Side-chain replacements in a minibinder against a Planococcaceae competence protein

The binder covers one face of a helix and a neighbouring strand on its target, a competence protein from Planococcaceae. The surface mixes aromatic and aliphatic side chains with polar and charged ones, and the 74-residue minibinder meets it with its second and third helices. All structures and binding outcomes described here are computer predictions, not measurements.

Target sequence: MSRRKKLSLHYFMSINTLMLEPYMDGHRIFTRVIEDRSEFIAQDSPYGIISKTCGFYGGSLRQAIRYSQDAIGIPHKPPIIIGHEYGSPCVFFPISSPMRKDTTWFAFHGITFFEASDVPGSSIVHLANGLAVPVDVSIQSLTRQYVYSSFLIKYFEESRKSLRQQMFISDPSSVQRKYFTD

Starting binder: DDFDFDDLDDLDDLDDLDDDLTDDEIIDLLERLLDAQDAFAAASDDADEVMAFLQYHTRVIFRIIEKVIARLTQ

This is the structural model for those sequences.
Amino acid sequence: MSRRKKLSLHYFMSINTLMLEPYMDGHRIFTRVIEDRSEFIAQDSPYGIISKTCGFYGGSLRQAIRYSQDAIGIPHKPPIIIGHEYGSPCVFFPISSPMRKDTTWFAFHGITFFEASDVPGSSIVHLANGLAVPVDVSIQSLTRQYVYSSFLIKYFEESRKSLRQQMFISDPSSVQRKYFTD
Amino acid sequence: DDFDFDDLDDLDDLDDLDDDLTDDEIIDLLERLLDAQDAFAAASDDADEVMAFLQYHTRVIFRIIEKVIARLTQ
Repeated sequence: MSRRKKLSLHYFMSINTLMLEPYMDGHRIFTRVIEDRSEFIAQDSPYGIISKTCGFYGGSLRQAIRYSQDAIGIPHKPPIIIGHEYGSPCVFFPISSPMRKDTTWFAFHGITFFEASDVPGSSIVHLANGLAVPVDVSIQSLTRQYVYSSFLIKYFEESRKSLRQQMFISDPSSVQRKYFTD
Repeated sequence: DDFDFDDLDDLDDLDDLDDDLTDDEIIDLLERLLDAQDAFAAASDDADEVMAFLQYHTRVIFRIIEKVIARLTQ
């Protein structure tokens, strides 16, 4: 049983991460990770992955939540910034409490569209890799989280623009962000 | 050629509105659209009508956000 430890013992979110979905393995909560070109089970909960990824970037999940609360005035389950590529924020949002072990998370830039489901109170999320994933939250709830994610991006970009005007006139735009699916 | 909601005929003018609105005005518009979405879902007792409205209204919101993000990242 323990000899499988070299398979996905720890996963860190990256620019290719589109979705973290809780996956029950007996009594343990693991994560079904969906990336641009792959899908696999990581042996950590969505909470564990988010928390460790925030730690990799030198912060914490609580700090990321507090930043968003202050930036856009959303007290509960705000979207958060997890790392960035040269000032391009990687924004993720939860569909339920971010402090729960079994919360689903979406990358803002990993979403093409939301579709209302035939099942009341449920939706279908269309991901940038072409997958359509059902979720047990309303399209209104998802759309609100998506809008709030855009507010967080605006706040971050405006803050960075103010800093650049103080220090630099030009900014290299040589990096095309992979999480922008064109 | 999609479904047609009379309240939404003006959405083809989003390209023109984007030129005239500040980012802060677009944020206010998005918040009003979210509130309108919730209000419509609460007021209608026709599940198919609600589904069609929410579907179309969400597409409008996505289009607006695409424009905002493009302006911010240029």

Each trial is compared with the parent, the best design up to that point. Replacements are always in the binder, and every residue numbered above 100 belongs to the target.

The first trial, Leu34Gln/Phe62Met/Thr73Gln, gives a large predicted loss of affinity. In the parent, Leu34 rests against target Thr143, Arg144 and Val147, Phe62 lies across the stretch from Ile111 to Phe114 and against Tyr146, and Thr73 only grazes Glu157. The variant has no reliable bound arrangement. Losing nonpolar surface at positions 34 and 62 is a plausible cause, but the replacements cannot be separated.

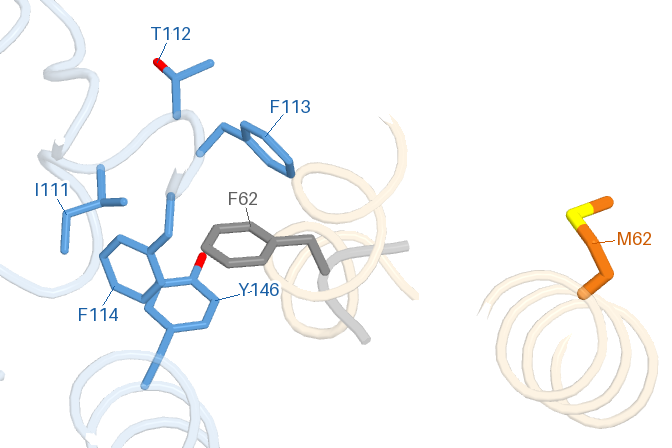
Phe62Met overlaid on the parent's pose, with the old side chain gray, the new one orange, and target Ile111 to Phe114 and Tyr146 blue. Only one of the repeated predictions is pictured each time, with dashes for its possible hydrogen bonds; the description keeps to bonds found in a majority of the models.

Ile27Val seems to hurt predicted binding severely. Ile27, on the second helix, contacts target Phe151 and Lys154, whereas the valine variant cannot be placed with confidence. Valine is shorter by one carbon and may cover these residues less well in this parent, although that is a small change for so large an effect.

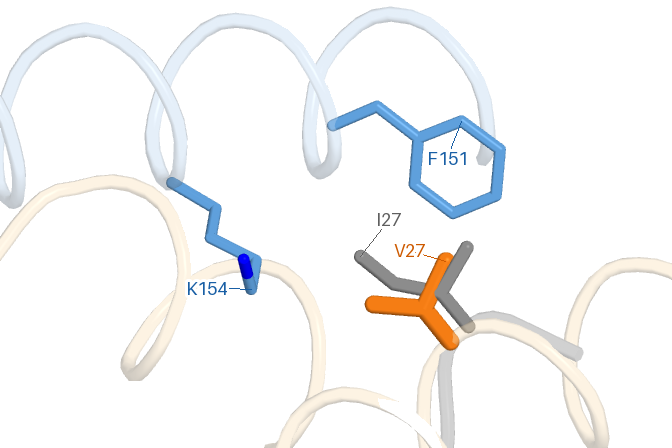
Ile27Val overlaid on the parent's pose, beside target Phe151 and Lys154.

Introduced into the same parent, Asp13Lys/Ile27Val/Leu54His is a predicted improvement, and all three are carried forward. Position 13, on the first helix, has no lasting target contact either way. Val27 keeps the contacts with Phe151 and Lys154, and His54 takes over those of leucine with Ile139 and Gln140. Binder Asp24 now lies near the like-charged Glu158. These contacts do not explain the gain or assign it to one replacement, but the result shows that valine at 27 is tolerated in some sequence contexts.

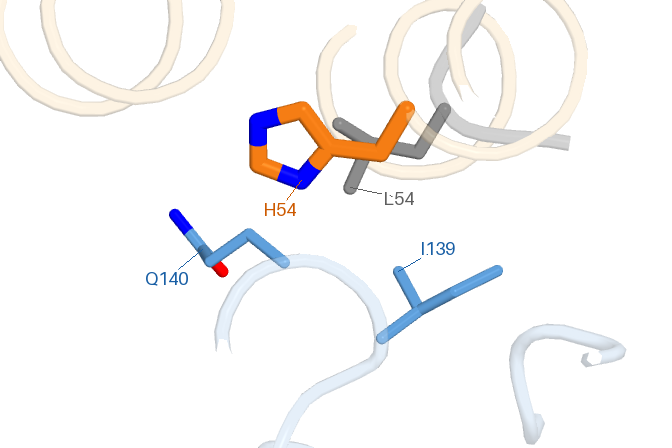
Leu54His beside target Ile139 and Gln140.

With Thr58Asn/Ile61Tyr/Ile69Trp, the modelled complex seems much more loosely bound. All three sites lie on the third helix. Thr58 touches target Phe114 and Ile139 and hydrogen-bonds to Thr143, Ile61 also meets Thr143, and Ile69 sits against Phe108 and Ile153. No dependable binding mode remains. The larger rings may crowd the interface, or asparagine may fail to match threonine's combination of methyl and hydroxyl groups.

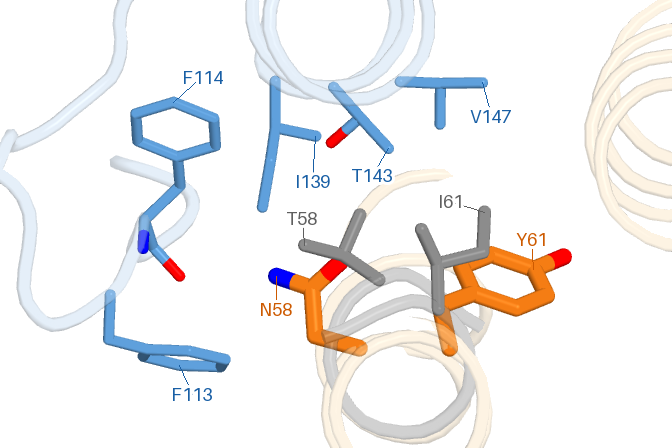
Thr58Asn and Ile61Tyr overlaid on the parent's pose, near target Phe113, Phe114, Ile139, Thr143 and Val147.

Relative to the parent, Gln55Arg sharply reduces predicted binding. Gln55 hydrogen-bonds to the target backbone at Phe114 and Ala116, while arginine makes no persistent contact. An amide can both donate and accept hydrogen bonds, which suits an exposed strand edge. The longer arginine side chain can only donate, and this may be why it fails to substitute.

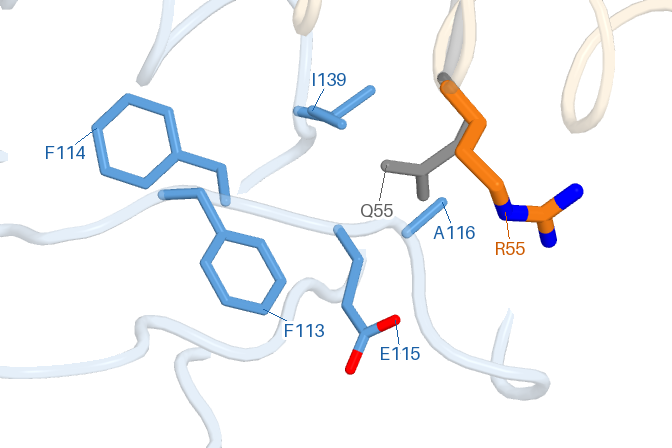
Gln55Arg near target Phe113 to Ala116 and Ile139.

The expected outcome of Glu31Ala/Ala41Leu/Ile65Phe is a large loss of binding. In the parent, Glu31 leans on target Phe151, Ala41 scarcely reaches Gln140, and Ile65 nestles among Phe108, Tyr146, Val147 and Ser150. The variant's position on the target is uncertain. A rigid ring may not fit the enclosed site at 65, though the other replacements could equally contribute.

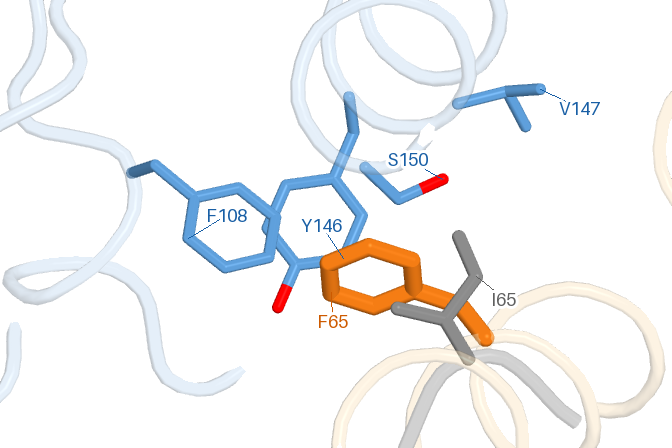
Ile65Phe overlaid on the parent's pose, among target Phe108, Tyr146, Val147 and Ser150.

For Met51Phe, the prediction is a loss of affinity. Met51 contacts target Ala116 at the end of the strand. Phenylalanine keeps that contact and extends to Ser117, but binder His54 loses touch with Ile139. The ring may shift this end of the third helix, trading a nonpolar contact for a less useful one on the loop.

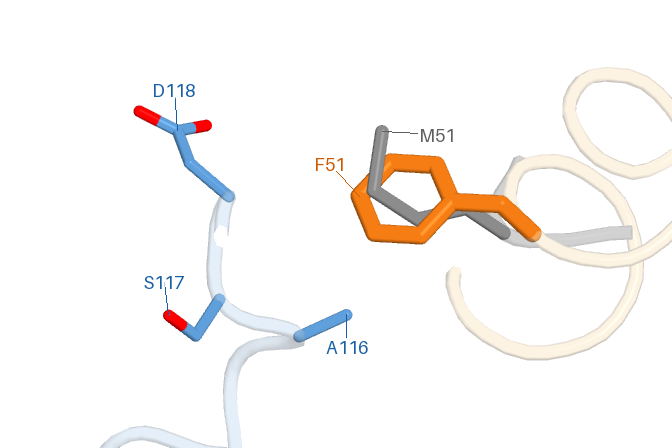
Met51Phe beside target Ala116, Ser117 and Asp118.

Gln55Ile appears to harm modelled binding greatly. Isoleucine touches target Ala116, but its side chain cannot form the hydrogen bonds that glutamine makes to the backbone, and His54 again separates from Ile139. Both replacements at 55 remove these bonds, which suggests that they anchor the binder to the strand.

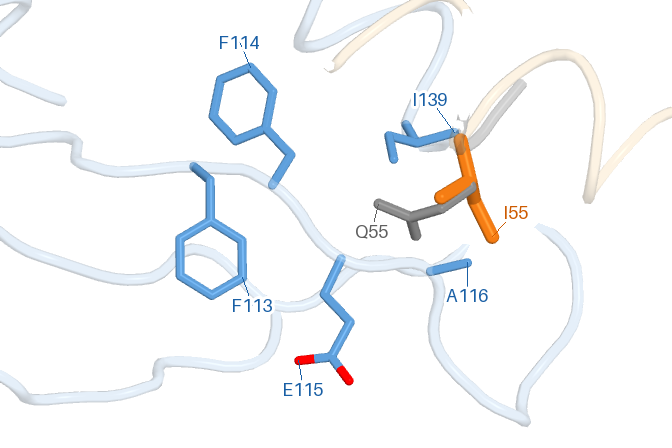
Gln55Ile near target Phe113 to Ala116 and Ile139.

In this binder, Gln37Met is predicted to improve binding, and the variant becomes the parent. Both side chains lie against target Gln140, but with methionine present, the adjacent binder residue Asp38 gains a hydrogen bond to Gln140. A slender, flexible, nonpolar side chain may pack well here while leaving the target's amide available to the aspartate.

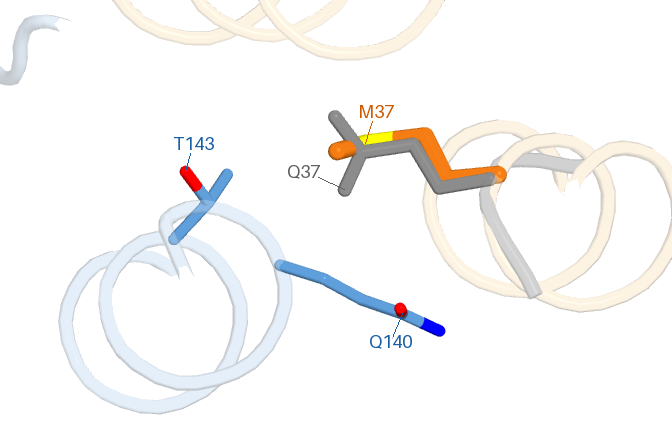
Gln37Met beside target Gln140 and Thr143.

With Glu31Met/Ala41Leu/Ile65Met, the complex is predicted to be far less tightly bound. The parent's contacts from Glu31 to target Phe151, and from Ile65 to the site around Phe108 and Tyr146, give way to an ill-defined complex. Both methionine and phenylalanine at 65 thus accompany losses, but each is combined with Ala41Leu and a replacement of Glu31, so the cause remains open.

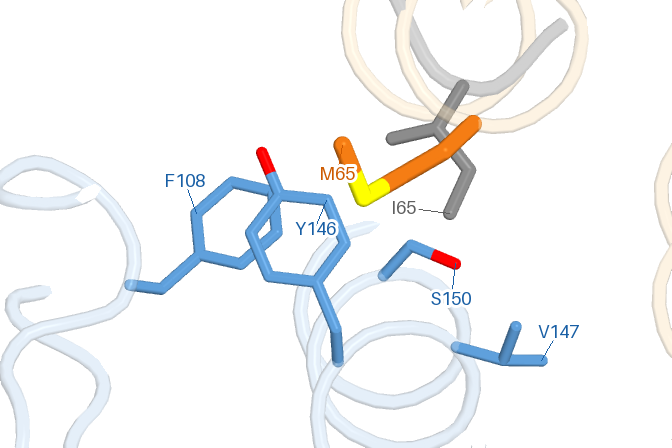
Ile65Met overlaid on the parent's pose, among target Phe108, Tyr146, Val147 and Ser150.

The Asp24Asn/Asp38Asn/Phe62His variant greatly reduces computed binding. In the parent, Asp24 forms a salt bridge with target Lys154, and Asp38 forms one with Arg144 alongside its hydrogen bond to Gln140. Neutral asparagine cannot keep these charge pairs, and histidine offers a smaller, more polar ring to the aromatic patch around position 62. Any of these could account for the lack of a credible bound structure.

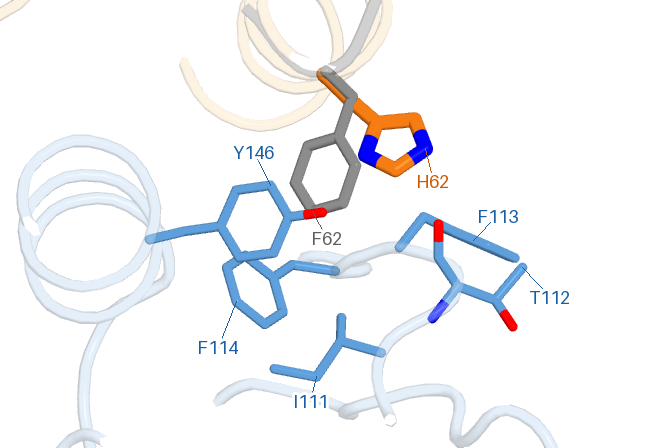
Phe62His overlaid on the parent's pose, against target Ile111 to Phe114 and Tyr146.

The predicted outcome of Asp23Lys is a steep fall in binding. Asp23 lies against target Lys154 and near Glu158, and the variant has no well-defined placement. Reversing the charge might be expected to relieve repulsion from Glu158, but it also puts a positive group beside Lys154. The result suggests that the lysine is the more influential neighbour.

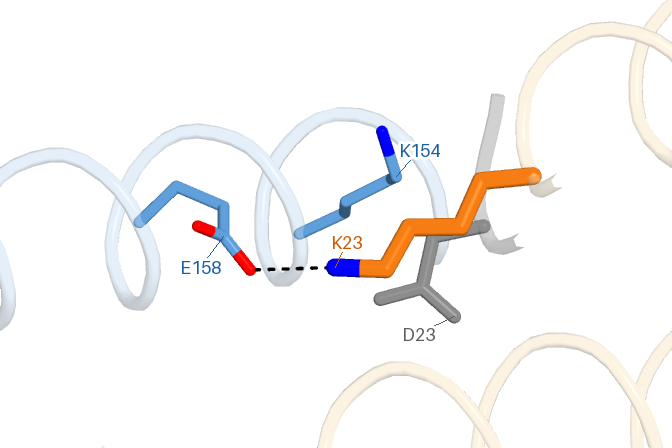
Asp23Lys near target Lys154 and Glu158.

For Met37Phe/Phe62Lys/Ile65Met, a large loss of affinity is predicted. The parent holds Met37 against target Gln140, with Phe62 and Ile65 flanking Tyr146, whereas the variant cannot be reliably positioned. A charged lysine is probably ill suited to the aromatic patch, although its effect is not isolated.

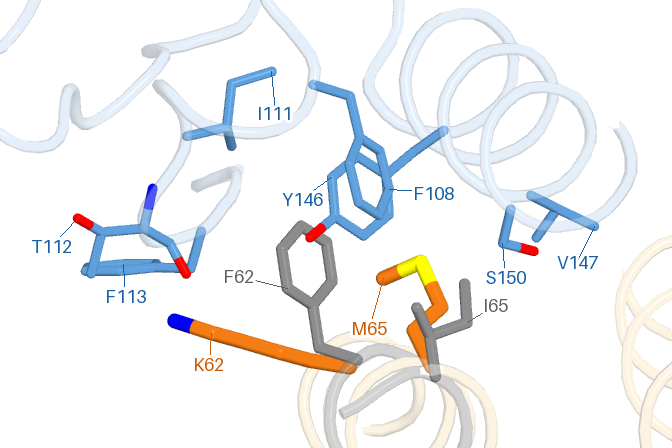
Ile65Met and Phe62Lys overlaid on the parent's pose, near target Phe108, Ile111 to Phe113, Tyr146, Val147 and Ser150.

Met37Phe alone seems to hurt predicted binding badly. The ring retains methionine's contact with target Gln140 and adds Thr143, while binder Gln55 gains a contact with Glu115. These additions do not explain the loss, but they show that more contact need not be better. Methionine's advantage may lie in its flexibility and shape as well as its nonpolar character. This replacement could by itself account for the preceding result.

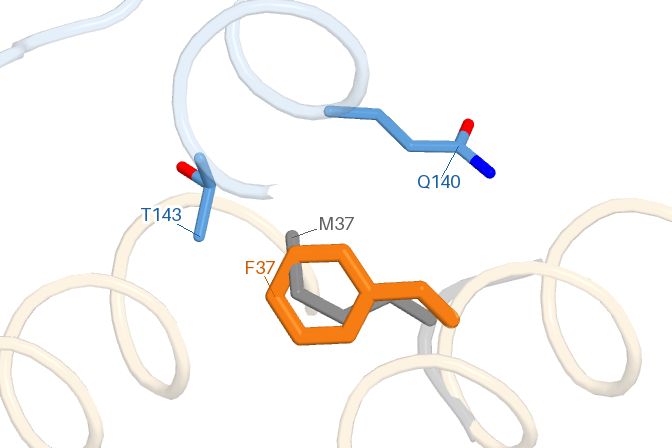
Met37Phe beside target Gln140 and Thr143.

Introducing Val68Phe is a predicted improvement, and it is retained. Val68, late in the third helix, makes no consistent target contact, whereas phenylalanine reaches Ser150 and Lys154. Binder Ile69 also gains Ser150, and Gln55 and Arg59 now rest on Phe113. The ring probably fills unused space and covers the hydrocarbon part of the lysine side chain.

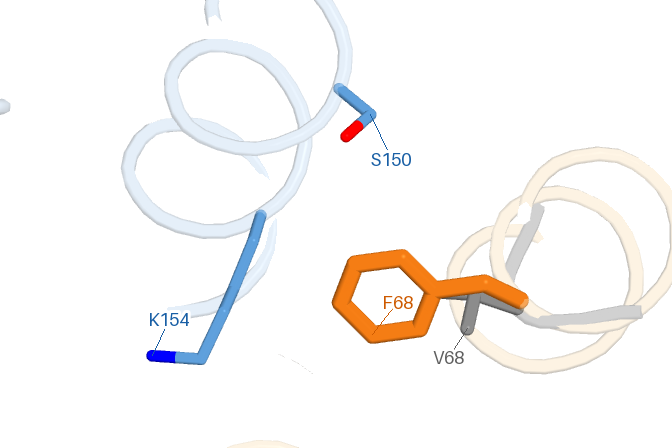
Val68Phe beside target Ser150 and Lys154.

The best design overall carries Asp13Lys/Ile27Val/Gln37Met/Leu54His/Val68Phe. Its interface is modelled with confidence, and it is predicted to bind far better than the starting binder.

Final binder: DDFDFDDLDDLDKLDDLDDDLTDDEIVDLLERLLDAMDAFAAASDDADEVMAFHQYHTRVIFRIIEKFIARLTQ

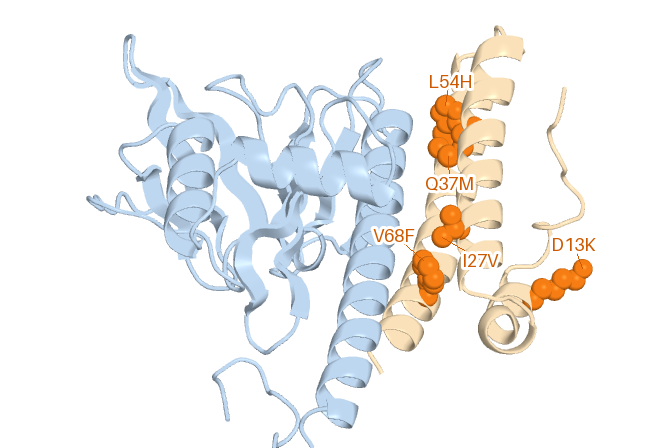
The final complex, with the target pale blue, the binder pale orange, and side chains that differ from the start as orange spheres.

The predictions favor a nonpolar core with specific polar contacts around it. In the core, binder Phe62 covers the strand and target Tyr146, while Leu34, Thr58, Ile61, Ile65 and Ile69 meet the target helix, with Thr58 also hydrogen-bonding to Thr143. These positions are changed only in combinations, so the case for each is indirect, as it is for the salt bridges from Asp24 and Asp38 and for His54.

Single replacements give firmer guidance. The predictions favor glutamine at 55 for the strand backbone, flexible methionine at 37 and 51, aspartate over lysine at 23 beside target Lys154, and phenylalanine at 68 to reach Ser150 and Lys154. They disfavor phenylalanine at 37 or 51 and any loss of the backbone hydrogen bonds from 55. Shortening Ile27 to valine calls for caution, because its predicted effect depends on the rest of the binder.